Designing a nanobody against a DUF4468 protein

The starting design is a 113-residue nanobody, modelled against a DUF4468 domain-containing protein from Nonlabens sp. YIK11. All structures and binding effects here come from computation rather than measurement.

Target sequence: MSVNAQELTEKFTVNSEGVNGQIVIEAEGSAMELYQNAKRHLQDRFVNPDNAILLDMEGETLRYKAFSPTLWTYKAMLVSADYYLGYVMTIDFKDGRMRLTYSNMESRSKFSDGTRAGYDLDQTIKGLYRKNGKITSRFEGMPEAFENYMNLEALIIKSGSQGETKKDDW

Starting nanobody: DVQLVESGGGLVQPGGSLRLSCAASESIYGPFPYAWYRQGPGEQRELVAVITNVGSTKYADSVKGRFTISRDNAKNMVYLLMSNLRPEDTAVYYCNRGDDDPWGQGTQVTVSS

Predicted starting complex, target first:
């Protein structure tokens, strides 16, 4: 099961047809309220928010750059590599809803020798599938792992934008 | 399904060199490493060298310092440069990406004085 689908009316998908990168989620609040809460959430989340936040249009748009933790591990043929998602997220705010757009998505890799690289995610995912639609066995769970992360991030953004924070802990 | 065709083998004296080629039927773009294997008479197929999609390499101990694997993604080619060849390097050499792809015919390397 991917991220709790009962809370998202639209979901990101990662499969043989590639990656969809834009959804709309419903959230309670005015555009300004959603924006202010989401901005606070992002500032609390990042070690260096000034480097992560790429665009800040008050009440309208937030854009940030981020990397996931390791989502998939490859071990075969004397090779060990960890794969994770690198991306830009754009959040557009309106009363009662937010539009989430992933862009610059990369399958990032870290090899056991310390070597790192990034490849376009859509091309990487499509390349995992054979002509008959079967995924190559050593990467069988990778599309689902990336999909699960992308939808979990959407739920975290929704929760943060609705003021679900620790303010009551005073 | 990617098809891989090996070539470049031959008869060579000890100490000689050969360059093996592996032509892929499809783009080798993506996360897959590619490898050369070999199978000697009466032996099981063994991994010789591997190259990752970012160019990192690893070698079996028996060939370290003598063999070099490389790849050319634009030409969809993988290579094995073999130097200082020894009689024990005699085998049929195959390239593969180690998934469930079929093996090719291989290319024979014979090292004999």
């Amino acid at each position: 099961m991917s991220v709790n689908a009962q809370e998202l009316t639209e979901k990101f998908t990662v499969n043989s047809e590639g990656v969809n990168g834009q959804i709309v989620i419903e959230a309670e609040g005015s555009a300004m309220e959603l924006y202010q809460n989401a901005k606070r959430h992002l500032q609390d989340r990042f070690v260096n928010p000034d480097n992560a936040i790429l665009l800040d249009m008050e009440g309208e748009t937030l854009r940030y750059k981020a990397f996931s933790p390791t989502l998939w591990t490859y071990k075969a043929m004397l090779v060990s590599a960890d794969y994770y998602l690198g991306y830009v997220m754009t959040i557009d705010f309106k009363d009662g809803r937010m539009r989430l757009t992933y862009s610059n998505m990369e399958s990032r890799s870290k090899f056991s020798d310390g070597t790192r690289a990034g490849y376009d995610l859509d091309q990487t995912i499509k390349g995992l599938y054979r002509k008959n639609g079967k995924i190559t066995s050593r990467f069988e769970g990778m599309p689902e792992a990336f999909e699960n992360y992308m939808n979990l991030e959407a739920l975290i953004i929704k929760s943060g934008s609705q003021g679900e924070t620790k303010k009551d802990d005073w | 399904d990617v098809q891989l065709v090996e070539s470049g083998g031959g008869l060579v004296q000890p100490g000689g060199s050969l360059r093996l080629s592996c032509a892929a039927s499809e783009s080798i773009y993506g996360p897959f490493p590619y490898a050369w294997y070999r199978q000697g008479p009466g032996e099981q197929r063994e991994l010789v060298a591997v190259i990752t999609n970012v160019g990192s390499t690893k070698y079996a101990d028996s060939v370290k310092g003598r063999f070099t694997i490389s790849r050319d993604n634009a030409k969809n080619m993988v290579y094995l440069l073999m130097s200082n060849l020894r009689p024990e390097d005699t085998a049929v050499y195959y390239c593969n990406r180690g998934d469930d792809d079929p093996w090719g015919q291989g290319t024979q390397v014979t090292v004999s004085s």

Residues are numbered sequentially along each chain, not by an antibody scheme. The binder's CDR1 lays P31, F32 and P33 on a largely hydrophobic surface that includes target Y74, Y83, L128 and F139. CDR2 covers target M77, V79, F111, A117 and Y119, while the acidic CDR3 meets a target loop carrying R130, T136, S137 and R138. Each mutation is made in the binder, on the best design so far, called the reference.

Q: Binder P31 rests against target Y83, T124, L128 and F139. What does P31I do?

A: Predicted affinity increases, and this design becomes the reference. I31 keeps those contacts and adds target Y119 and M142, so the larger side chain probably fills the hydrophobic pocket better. Nearby, binder N53 gains a side-chain hydrogen bond to target Y119, and binder Y29 leaves target Q123.

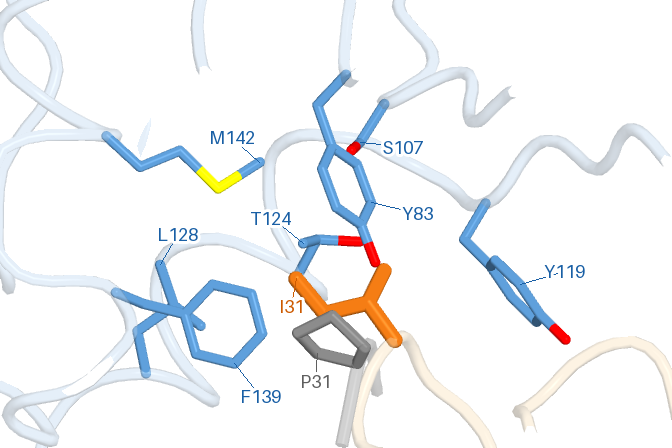
P31I, with the old side chain in gray, the new in orange and target residues, including Y83, Y119, L128 and F139, in blue. Only one of the repeated predictions is pictured each time, with dashes for its possible hydrogen bonds; the text follows the consensus of the predictions, so the two can differ.

Q: Binder P33 touches target Y74 and M77. How does P33E fare?

A: Predicted affinity decreases sharply. The binder cannot be placed reliably, so there are no new contacts to read. A charge may be poorly suited to these nonpolar neighbours, and losing proline may also loosen CDR1.

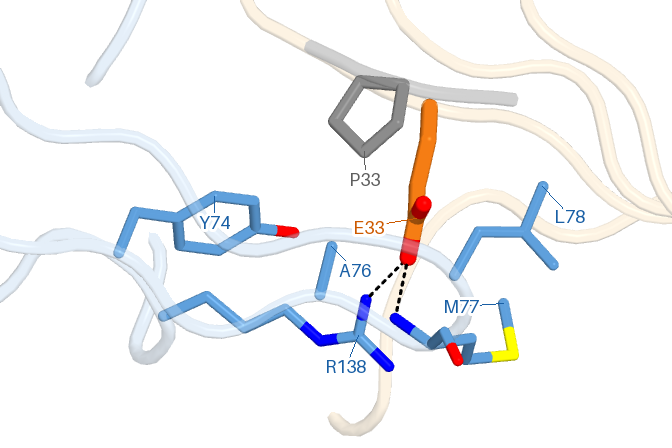
The P33E site with target Y74, M77, L78 and R138.

Q: In CDR2, V50 lies against target M77 and V79. What happens with V50I?

A: The mutation is predicted to be very harmful, and no dependable complex emerges. Isoleucine is only one carbon larger than valine, which suggests there is little spare room here.

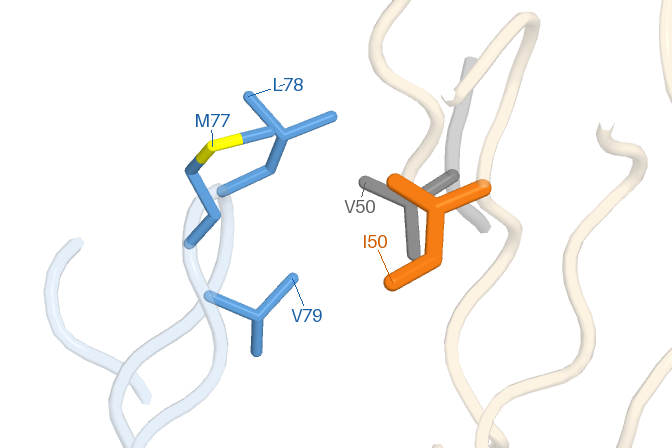
The V50I site with target M77, L78 and V79.

Q: Binder T52 contacts target V79 and F111. What is the effect of T52G?

A: There is a large decrease in predicted affinity, and the binding arrangement becomes uncertain. Glycine has no side chain to cover these hydrophobic residues, and its flexibility could unsettle CDR2.

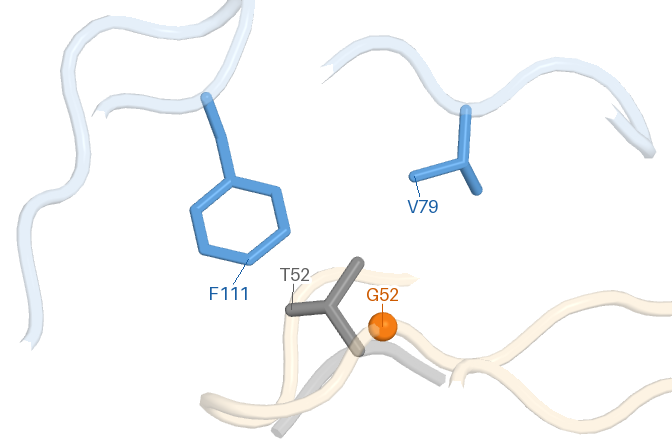
The T52G site with target V79 and F111.

Q: Binder I31 sits among target Y83, Y119, T124, L128, F139 and M142. What does I31T do?

A: Predicted affinity falls steeply, so I31 stays. The model gives no trustworthy placement. Threonine is branched like isoleucine but smaller and polar, and it would probably underfill the pocket while burying a hydroxyl group.

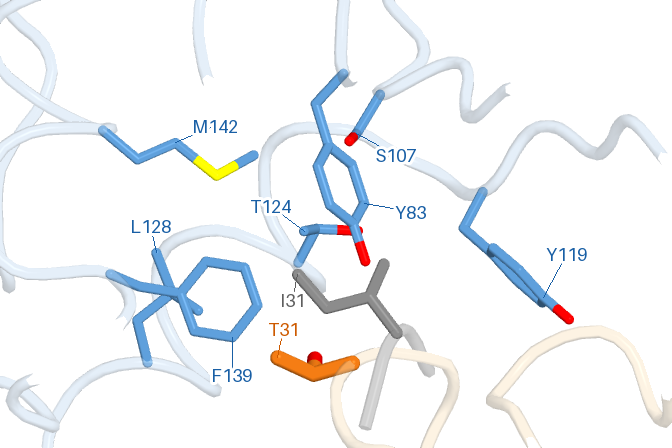
The I31T site with target Y83, Y119, L128, F139 and M142.

Q: Binder Y34 only grazes target M77. How does Y34A compare with the reference?

A: It is predicted to be harmful. A34 makes no lasting target contact, and binder D99 loses its hydrogen bond to the backbone of target R138. The tyrosine's bulk may support the binder's own loops.

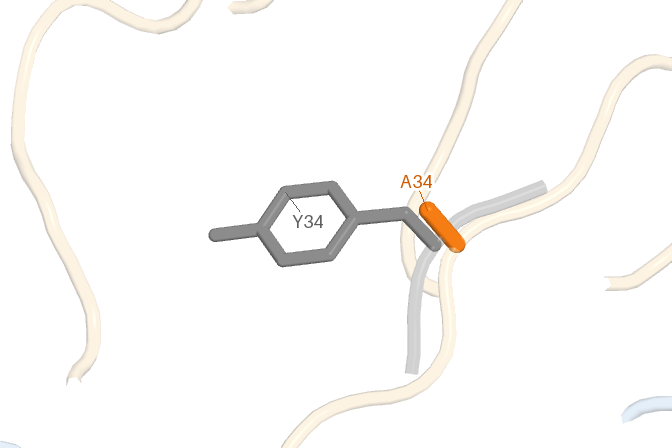
Y34A, with no target residue near enough to draw.

Q: Binder D99 forms a salt bridge with target R130, touches T136 and R138, and hydrogen-bonds to the S137 side chain and the S137 and R138 backbone. What follows from D99T?

A: Predicted affinity decreases. T99 retains only the contact with target T136. Binder D100 rearranges against target S137 and binder A35 meets target M77, while binder I31 loses target L128. A neutral hydroxyl apparently cannot replace a carboxylate that suits both the arginine and the loop's hydrogen-bond donors.

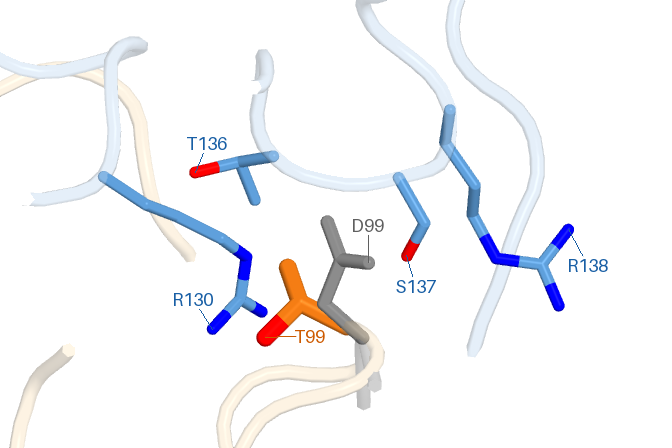
D99T with target R130, T136, S137 and R138.

Q: Back at binder Y34, with its faint contact to target M77, what does Y34I do?

A: This mutation is predicted to be harmless but brings no gain, so the reference keeps Y34. I34 also just brushes target M77. Taken with Y34A, this suggests the position needs hydrophobic bulk, though not necessarily a ring.

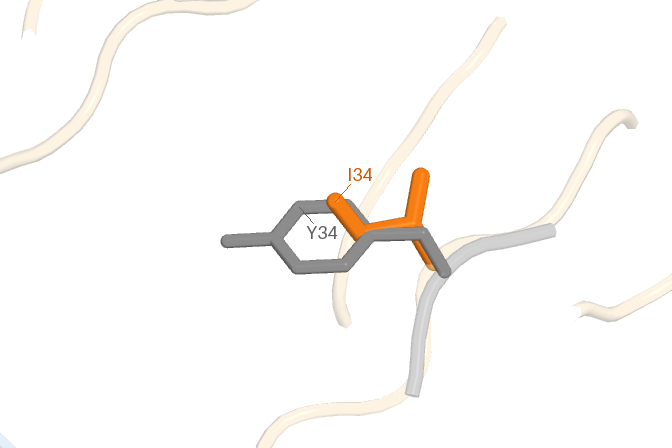
Y34I, with no target residue within drawing range.

Q: Binder A35 scarcely reaches target M77, and binder V54 lies on target F111 and A117. What happens with A35E and V54P together?

A: The pair is predicted to be helpful, and both enter the reference. E35 forms a salt bridge with target R138, while P54 keeps valine's contacts and adds target T115. Binder P33 and V50 lose target M77, with V50 gaining target L78, and binder D99 loses its bond to the target R138 backbone. Charge pairing, a stiffer CDR2 or both could be responsible, since neither mutation is tested alone.

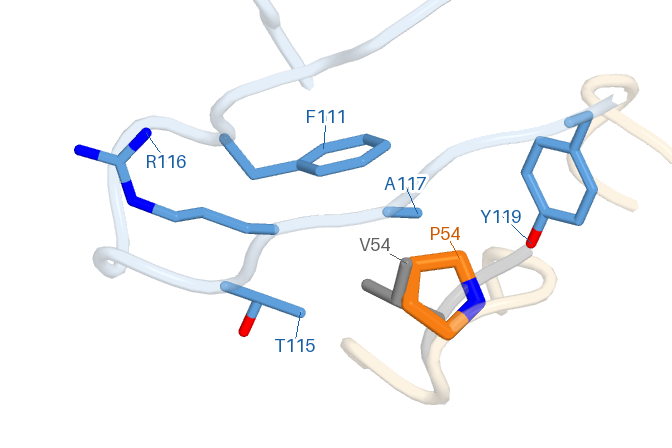
V54P with target F111, T115, A117 and Y119.

Q: Binder N53 leans on target Y119 and hydrogen-bonds to it. How does N53S fare?

A: Predicted affinity increases, and S53 is carried forward. It still touches target Y119, now bonding through its own backbone. The contacts change too little to explain the gain, though a smaller side chain may fit more easily.

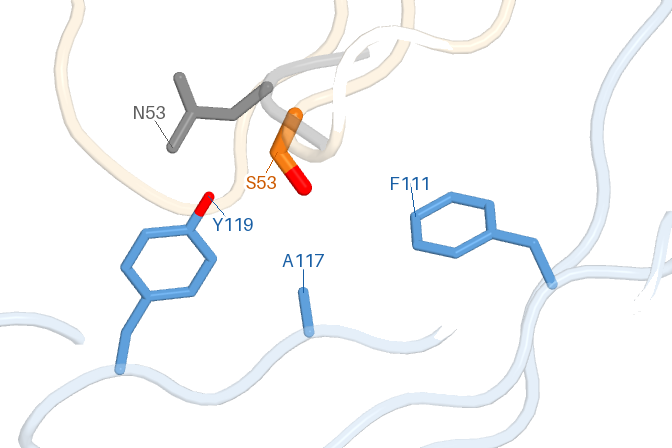
N53S with target F111, A117 and Y119.

Q: Binder Y29 also rests against target Y119. What is the effect of Y29S?

A: Predicted affinity is about unchanged, and the reference keeps Y29. S29 has no persistent target contact, so the contact between the rings seems to contribute little.

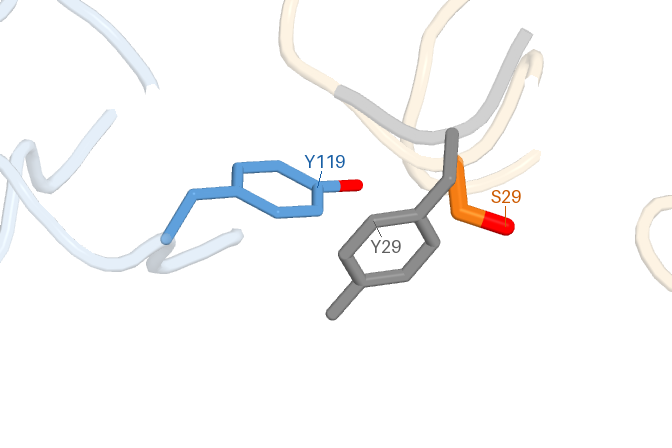
Y29S with target Y119.

Q: The backbone of binder G98 hydrogen-bonds to target R138, while binder P102 has no regular target partner. What do G98Y and P102E do together?

A: They are predicted to be very harmful. Y98 trades the backbone bond for contacts with target Y74, A76 and V79, and binder E102 and D100 form salt bridges with target R130. However, binder I31 loses target L128 and M142, and binder F32 loses target T136. The new contacts may come at the cost of CDR1's seating, although neither mutation can be singled out.

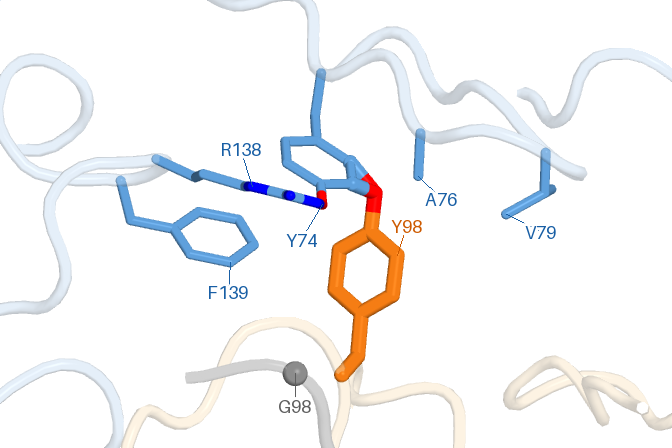
G98Y with target Y74, A76, V79, R138 and F139.

Q: Starting again from binder G98 and its backbone bond to target R138, what does G98D do?

A: Predicted affinity increases, making this the reference. D98 forms a salt bridge with target R130, touches T136, and hydrogen-bonds to the S137 side chain and the S137 and R138 backbone, much as binder D99 does in the starting design. D99 now lies against target R138, and binder S53 adds a side-chain bond to target Y119, though binder D100 loses its bond to target S137. The extra carboxylate probably helps CDR3 engage both arginines.

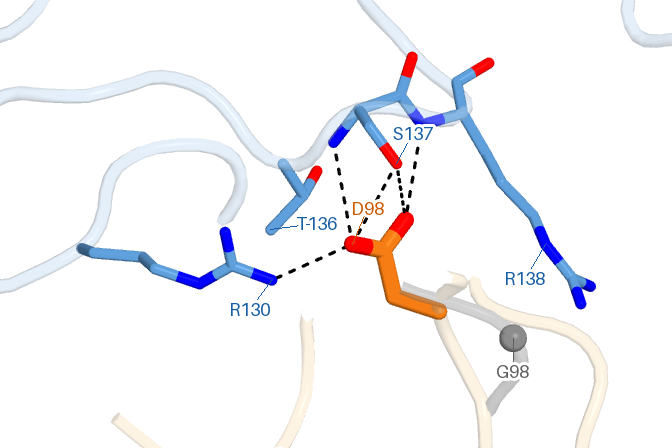
G98D with target R130, T136, S137 and R138.

Q: Binder G30 makes only glancing contact with target Y119. What happens with G30M?

A: Predicted affinity decreases greatly. M30 finds no stable partner, binder Y29 loses target Y119, and binder I31 loses target L128 and F139. Binder I28 reaches target G127, and binder R97 bonds to target T136 but approaches the like-charged target R130. Glycine may permit a loop shape that methionine disrupts.

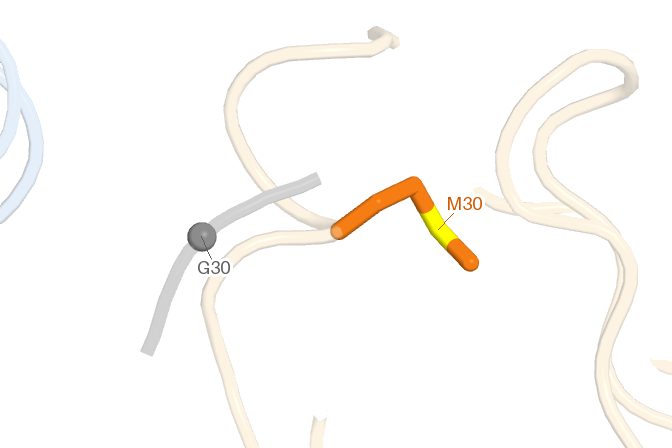
G30M, with the old binder overlaid on the new pose and no target residue close enough to draw.

Q: Binder S53 touches target Y119 and bonds to it through both backbone and side chain. How does S53Y fare?

A: It is predicted to be strongly harmful. Y53 leaves target Y119, instead bonding to target S109 and lying against F111 and A117. Since serine outperforms both asparagine and tyrosine, the position appears to favor a small residue that can stay close to Y119.

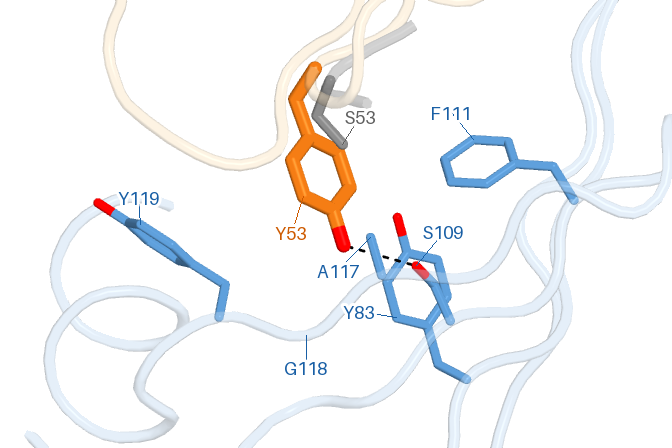
S53Y with target S109, F111, A117 and Y119.

Q: Binder P33 contacts target Y74, and binder D100 skims target R130 and S137. What comes of combining P33A and D100N?

A: Predicted affinity drops a long way. A33 loses target Y74, and N100 only grazes target R130. Binder D98 loses its salt bridge to that arginine, although binder G30 gains a backbone bond to target Y119. A need for proline would fit the P33E result, but the lost negative charge could matter too, and this design cannot separate them.

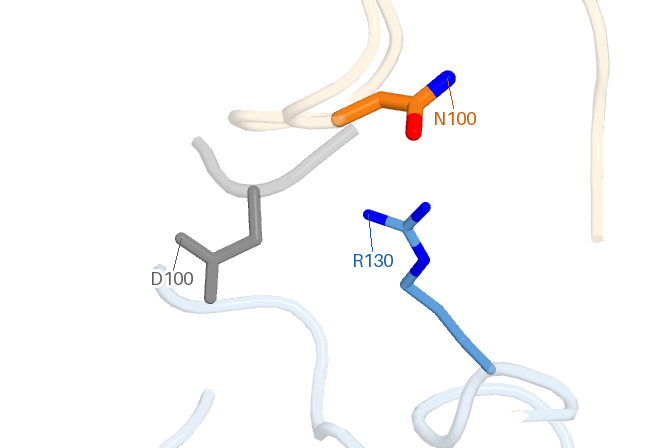
D100N beside target R130, with the old binder overlaid on the new pose.

The best design carries P31I, A35E, N53S, V54P and G98D. Its predicted affinity is far higher than that of the start, and its interface is modelled with confidence.

Final nanobody: DVQLVESGGGLVQPGGSLRLSCAASESIYGIFPYEWYRQGPGEQRELVAVITSPGSTKYADSVKGRFTISRDNAKNMVYLLMSNLRPEDTAVYYCNRDDDDPWGQGTQVTVSS

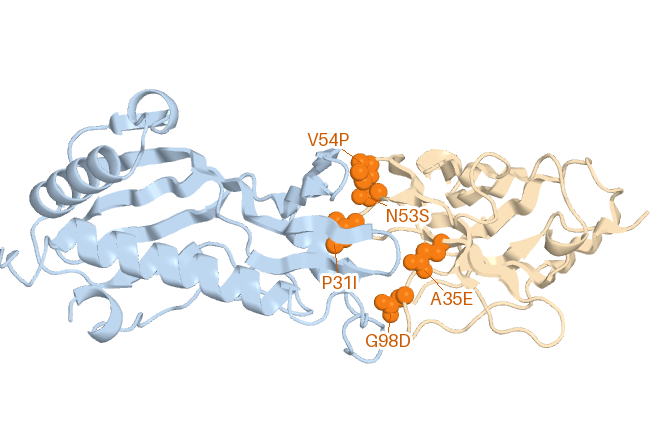
The final complex, with the target in pale blue, the binder in pale orange and side chains that differ from the start as orange spheres.

The predictions favor a hydrophobic anchor in CDR1, with binder I31 and F32 against the target surface around L128 and F139, flanked by binder G30 and P33 and backed by a bulky residue at 34. Position 29 is more forgiving. In CDR2 they favor compact side chains: V50 and T52 against target V79, a small polar S53 at target Y119, and P54 at target F111.

Around target R130 and R138, the predictions favor acids. Binder D98 and D101 pair with R130, binder E35 and D99 pair with R138, and D98 also bonds to the target loop's backbone. E35 and P54 are supported only as a pair.

The predictions argue against a polar residue at binder position 31, a charge at 33, added bulk at 30, 50 or 53, stripping the side chain at 34 or 52, and removing the acid at 99. New contacts elsewhere are not expected to pay if they pull I31 away from its pocket.